# An antibody Fv against a DjlA-domain protein

The starting design is an antibody Fv that sits across helices and loops of a co-chaperone DjlA N-terminal domain-containing protein from Oxalobacteraceae, possibly just one domain of it. All structures and binding effects described here are predicted, and none is measured.

Target: MRTYPSNSHKAICRLLALTMIVDGRLAPQELKALHHSGLLRRLEISEDVFDETAGELCQDLLAGATDLDAGDVELDPELIDRLLGEVDSPLLRLLVLQGMLDIVRADKVIDHRERRLLRRATNAWTAVDESSLTGT

Starting Fv: VH: EVKLQQSGAELVKPGASVKLSCTASGFTYSLSAFHWVKQRPGQGLEWIGRIAHQPGITKYDPKFQGKATITVDMYSNIAYLRLTSLTSEDTAVYYCGRRDLISRRELWGAGTTVTVSS VL: DIELTQSPSSVPVTLGESVSISCRSSTSFVNRYGRNYLYWFLQRPGQSPQLLIYYASNRQSGVSDRFSGSGSGTDFTLRISRVEAGDFGVYYCLQSYKGLRTFGSGTKLEIK

HC and LC mark the Fv's heavy and light chains, each numbered sequentially; residues without either label belong to the target.

CDR-H1 lies along the helical surface from Asp51 to Leu61. CDR-H3 pairs its backbone with Val73 and sets HC Ile102 among Ile21, Leu61, Val73 and Leu75. Arginines from both chains meet Asp72 and Glu74, while CDR-L1 rests against Thr66 and Ala70.

## The heavy-chain loops and CDR-L3

The first mutant combines HC Y29F and HC S103T. HC Tyr29 hydrogen-bonds to Asp51 and leans on Ala54, while HC Ser103 only grazes Ile21 through Gly24 and Arg113. Predicted affinity is essentially unchanged, so the start remains the running best. The phenylalanine gives up Asp51 but meets Leu26 and Cys58, with a backbone hydrogen bond to Leu26, and the threonine touches Asp23. Gains and losses may simply cancel.

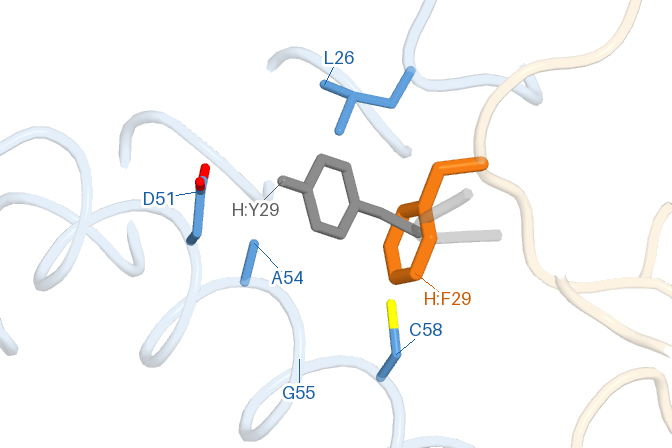
HC Y29F near Leu26, Asp51, Ala54 and Cys58, with the old side chain in gray, the new one in orange and target residues in blue. Only one of the repeated predictions is pictured each time, with dashes for its possible hydrogen bonds; the text goes by what most predictions agree on, which may be fewer bonds.

LC K98M replaces a CDR-L3 lysine that only brushes Asp69. The mutation is predicted to destabilize the complex severely, and no reliable pose emerges. So faint a contact does not explain this, though positive charge near an acidic surface may help even at a distance.

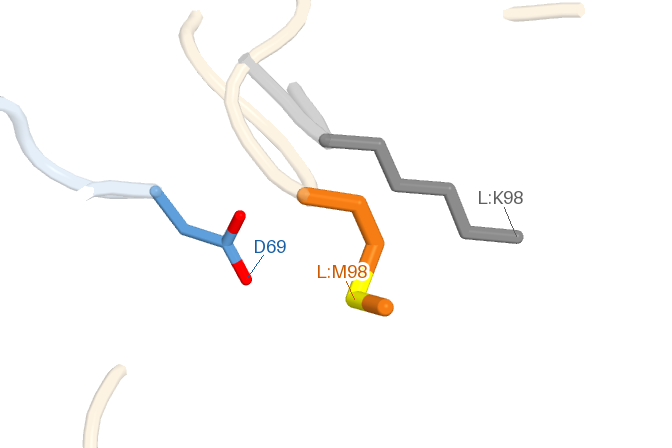
LC K98M beside Asp69.

HC R104W removes an arginine that forms salt bridges with Asp72 and Glu74 and lies against the like-charged Arg113. Affinity is expected to fall sharply, with the Fv's placement left uncertain. Tryptophan cannot pair with carboxylates as arginine does, and that loss probably outweighs any relief from repulsion.

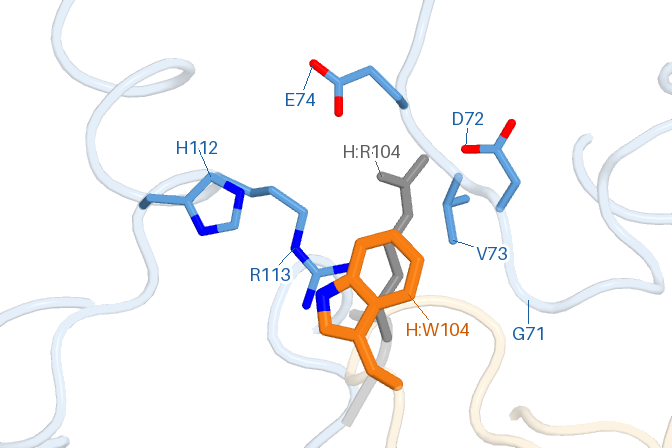
HC R104W among Asp72, Val73, Glu74 and Arg113.

Next door, HC S103D puts a charge on the small residue skimming Ile21 through Gly24 and Arg113. This is predicted to destabilize the complex greatly, leaving no dependable pose. A carboxylate here would probably be partly shielded from water and uncomfortably near Asp23, despite the neighboring Arg113.

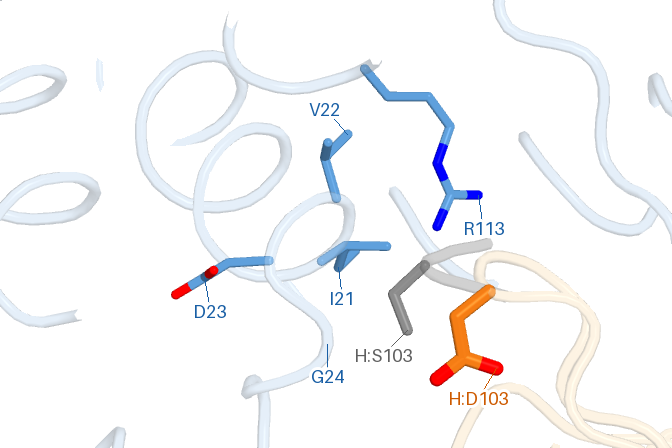
HC S103D with Ile21, Val22, Asp23, Gly24 and Arg113.

## Tyrosines and arginines facing the acidic residues

HC Y29E and LC Y55S together remove tyrosines that hydrogen-bond to aspartates, Asp51 and Asp72 respectively. The pair is expected to reduce affinity drastically, and the model finds no convincing arrangement. Glutamate may repel Asp51, and serine may be too short to reach Asp72; either could be responsible.

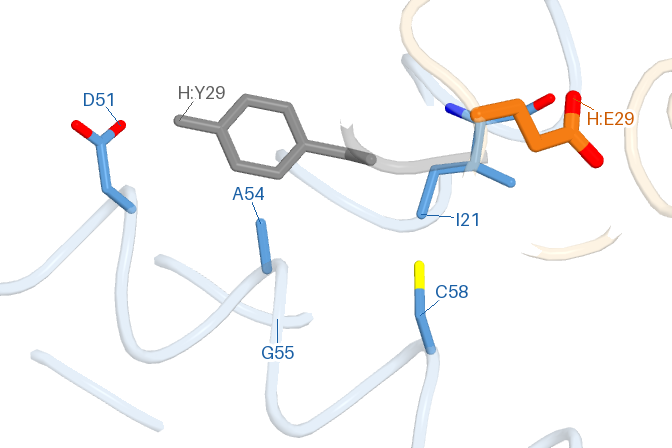
HC Y29E superposed on the earlier design's pose, near Asp51, Ala54 and Cys58.

LC Y37L changes a CDR-L1 tyrosine that rests on Ala70. It is predicted to stabilize the complex and becomes the running best. Leucine keeps the Ala70 contact, LC Asn31 and LC Tyr33 now reach that residue too, and LC Asn31 hydrogen-bonds to its backbone, while LC Arg32 leaves Thr66. The smaller side chain probably lets the loop settle around the alanine.

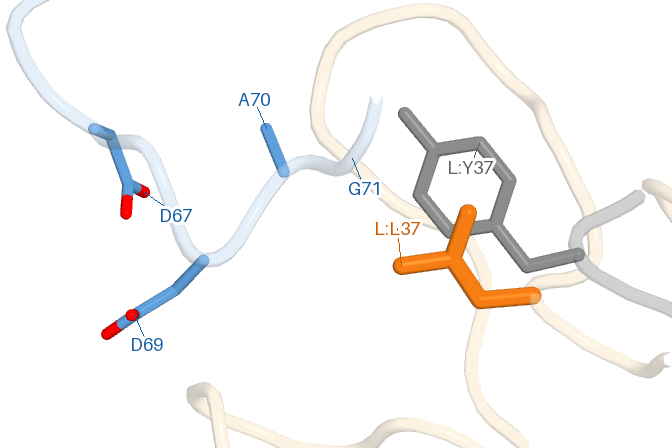
LC Y37L with Asp67, Asp69, Ala70 and Gly71.

On that background, HC R104M and HC R105Y exchange neighboring arginines. The first pairs with Asp72 and Glu74; the second hydrogen-bonds to the Asp23 backbone and touches Gly24 and Arg25. The expected result is reduced affinity. Methionine just grazes Leu68 and Asp69, tyrosine finds no lasting partner, and the Fv shifts: HC Arg99 trades Asp72 for Asp69, and HC Leu101 loses its backbone bond to Val73. These arginines, or one of them, apparently keep CDR-H3 in register.

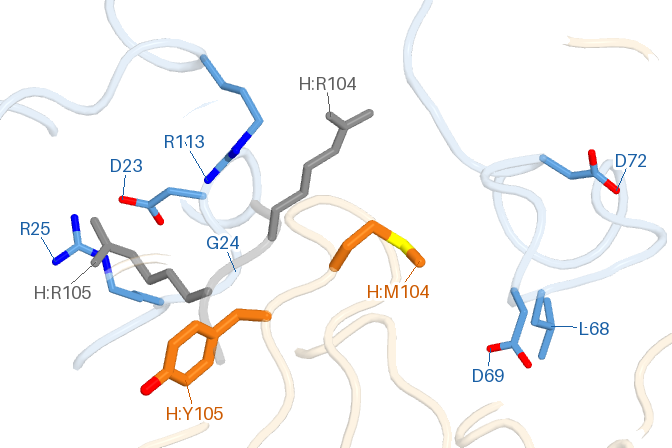
HC R104M and HC R105Y with Asp23, Arg25, Leu68, Asp69, Asp72 and Arg113.

HC R50K is paired with HC L101G. In the running best, HC Arg50 forms a salt bridge with Asp69, and HC Leu101 lies against Asp72 and Val73, pairing backbones with the latter. Together the mutations are predicted to destabilize the complex heavily, and no trustworthy pose results. Lysine keeps the charge with less reach, while glycine removes a nonpolar surface and may loosen the loop. Their effects cannot be separated.

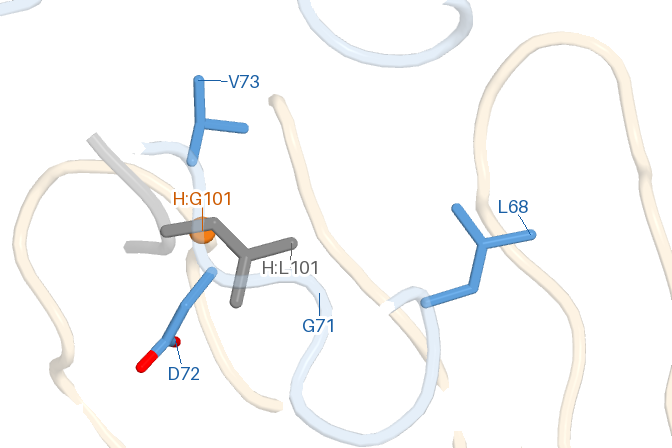
HC L101G near Leu68, Gly71, Asp72 and Val73.

LC Y55K alters a tyrosine that now hydrogen-bonds to both the side chain and backbone of Asp72. This mutant is expected to reduce affinity. Lysine does form salt bridges with Asp72 and Glu74, but the tyrosine's hydrogen bonds go, and LC Asn31 and LC Tyr33 move from Ala70 to Asp67. Complementary charge seems a poor trade for that local fit.

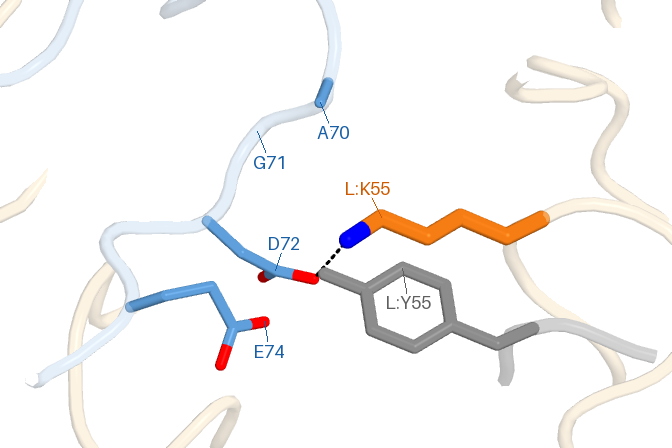
LC Y55K with Ala70, Gly71, Asp72 and Glu74.

## CDR-H1 and the partners of Asp69 and Asp72

HC F27L shrinks a residue that touches the target's Leu26 and Leu31 and makes a backbone hydrogen bond with Leu26. The complex is predicted to be about as stable as before, and the running best stands. The new leucine makes no persistent contact, but HC Tyr29 reaches Leu26, which may compensate.

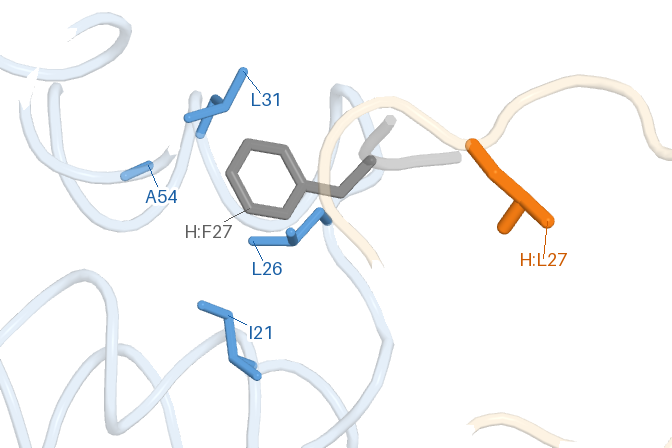
HC F27L near the target's Ile21, Leu26, Leu31 and Ala54.

HC L31F enlarges the leucine nestled against Cys58, Leu61 and Leu62. A steep drop in affinity is expected, and no credible pose is found. The patch is hydrophobic, but a rigid ring may not fit where the branched side chain does.

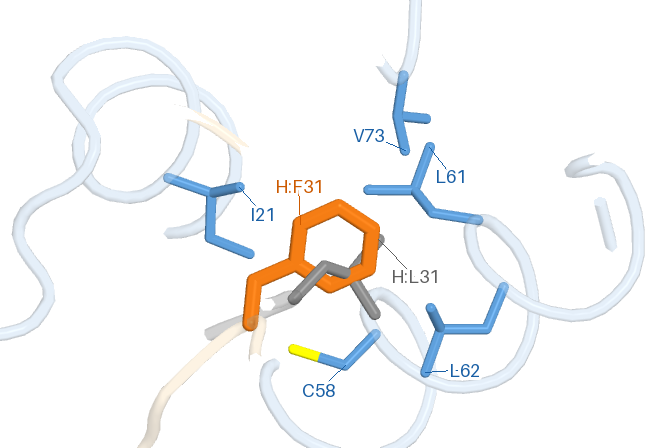
HC L31F among Ile21, Cys58, Leu61, Leu62 and Val73.

HC R50Q and HC R99M neutralize the arginines that form salt bridges with Asp69 and Asp72, respectively. This combination is predicted to destabilize the complex profoundly, leaving its geometry unresolved. The lost charge pairing is the likely cause, though neither arginine is tested alone.

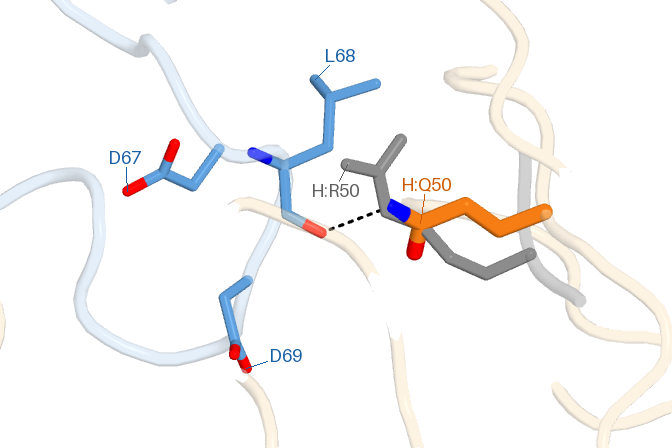
HC R50Q beside Asp67, Leu68 and Asp69.

HC L31W returns to the leucine facing Cys58, Leu61 and Leu62, this time with an indole. It is expected to reduce affinity severely, again without a reliable pose. Taken with the phenylalanine result, this suggests too little room for an aromatic ring.

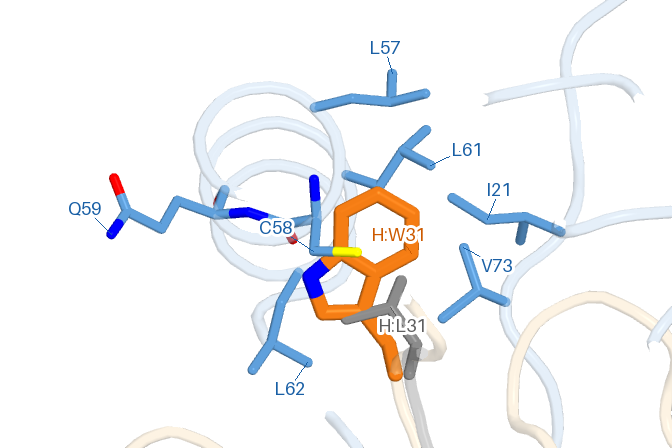
HC L31W overlaid on the earlier design's pose, near Cys58, Leu61, Leu62 and Val73.

## Around the Asp67–Glu74 stretch

LC R32T and LC S96N change an arginine lying against Asp67 and a CDR-L3 serine that scarcely reaches Asp69. The pair is expected to enhance affinity, and both mutations enter the running best. Threonine has no stable target contact, while asparagine hydrogen-bonds to the Asp69 backbone. The longer amide plausibly spans a gap that serine cannot, but the gain can only be assigned to the pair.

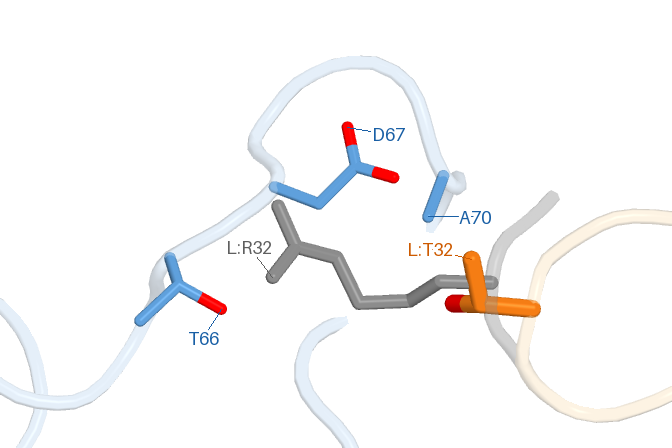
LC R32T with Thr66, Asp67 and Ala70.

HC L101A trims the leucine against Asp72 and Val73, and LC L37W enlarges the one on Ala70. A major destabilization of the complex is predicted, with no well-defined pose. Alanine may leave a gap, as glycine would, and tryptophan may crowd a site where leucine did better than tyrosine. Either could account for the loss.

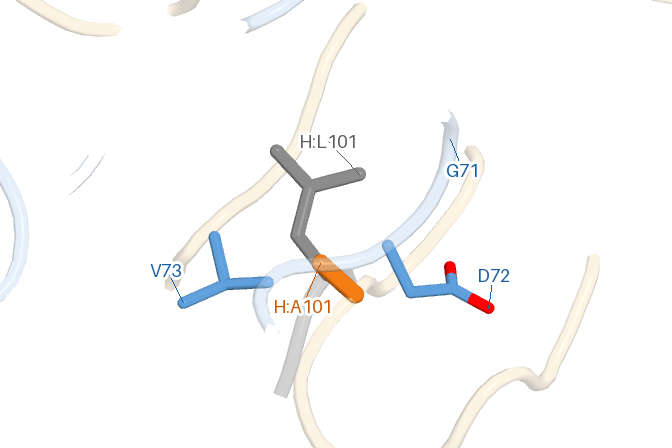
HC L101A placed on the earlier design's pose, with Gly71, Asp72 and Val73.

HC L31I and HC R99S alter the leucine now touching Leu61 and Leu62 and the arginine paired with Asp72. Expected affinity is greatly reduced. Isoleucine still reaches Leu61 and meets Cys58, but serine has no regular partner. HC Lys59 also loses its salt bridge with Asp69, and LC Asn31 its bond to Ala70, although HC Arg105 gains a salt bridge with Asp23. I suspect the missing arginine, but isoleucine's different branching may contribute.

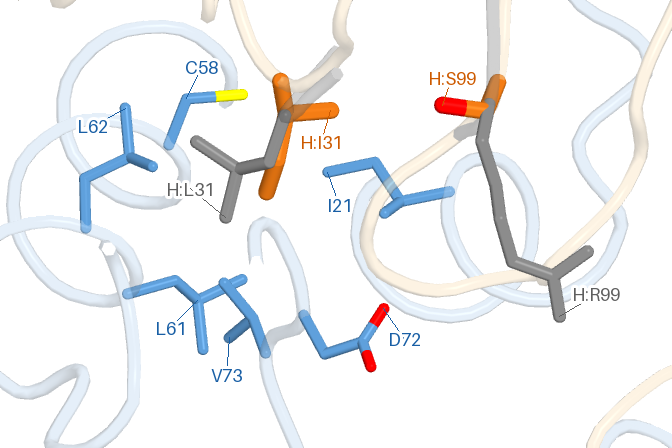
HC L31I and HC R99S with Cys58, Leu61, Leu62, Asp72 and Val73.

HC S103T is tried with LC Y33K. The serine lightly touches Ile21 through Gly24, Asp111 and Arg113, and the tyrosine rests on Glu74. This mutant is predicted to stabilize the complex and takes over as the running best. The threonine's backbone hydrogen-bonds to Arg113, while the lysine holds no steady contact. Elsewhere HC Thr28 pairs backbones with Leu26, HC Tyr29 reaches Phe50 and HC Val2 meets Arg25, as HC Arg104 eases off Arg113. Threonine may steady CDR-H3, and lysine may suit the acidic surroundings. However, HC S103T brought no net gain alongside HC Y29F, and neither mutation is isolated.

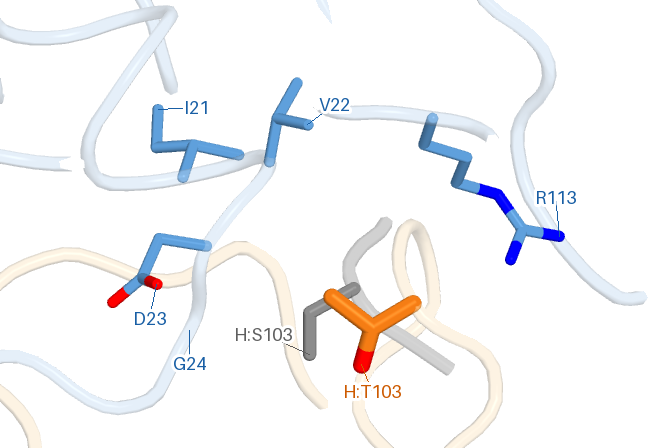
HC S103T among Ile21, Val22, Asp23, Gly24 and Arg113.

## The resulting interface

The best design overall carries HC S103T with LC R32T, Y33K, Y37L and S96N. Its interface is confidently modelled, and its predicted affinity is far higher than the starting design's.

Final Fv: VH: EVKLQQSGAELVKPGASVKLSCTASGFTYSLSAFHWVKQRPGQGLEWIGRIAHQPGITKYDPKFQGKATITVDMYSNIAYLRLTSLTSEDTAVYYCGRRDLITRRELWGAGTTVTVSS VL: DIELTQSPSSVPVTLGESVSISCRSSTSFVNTKGRNLLYWFLQRPGQSPQLLIYYASNRQSGVSDRFSGSGSGTDFTLRISRVEAGDFGVYYCLQNYKGLRTFGSGTKLEIK

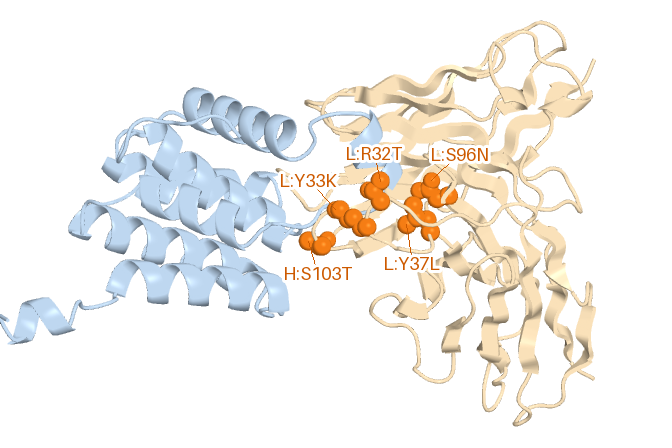
The whole final complex, with the target in pale blue, the Fv in pale orange and side chains that differ from the start as orange spheres.

The predictions favor a binder that meets Asp69, Asp72 and Glu74 with well-placed positive charge. HC Arg50 and HC Lys59 serve Asp69, HC Arg99 and HC Arg104 serve Asp72, and HC Arg104 and LC Arg35 serve Glu74. Single mutations support keeping HC Arg104 and LC Lys98. More charge is not automatically better, since Asp72 prefers the hydrogen-bonding LC Tyr55 to a lysine.

The nonpolar surfaces favor medium-sized aliphatic side chains: HC Leu31 against Cys58, Leu61 and Leu62, HC Leu101 along Val73 with its backbone bond intact, and LC Leu37 on Ala70. HC Ile102, never varied, stays against Ile21 and Leu75. HC position 103 suits a small, neutral residue, and the favored designs add hydrogen bonds to the target's backbone at Leu26, Asp69 and Ala70.

The predictions argue against aromatic rings at HC position 31, aspartate at HC position 103, and tryptophan or methionine in place of HC Lys98's counterparts in charge, specifically HC R104W and LC K98M. With less certainty, because the mutations came in pairs, they also disfavor shrinking HC Leu101, placing glutamate opposite Asp51, enlarging LC Leu37 to tryptophan, and neutralizing HC Arg50 or HC Arg99.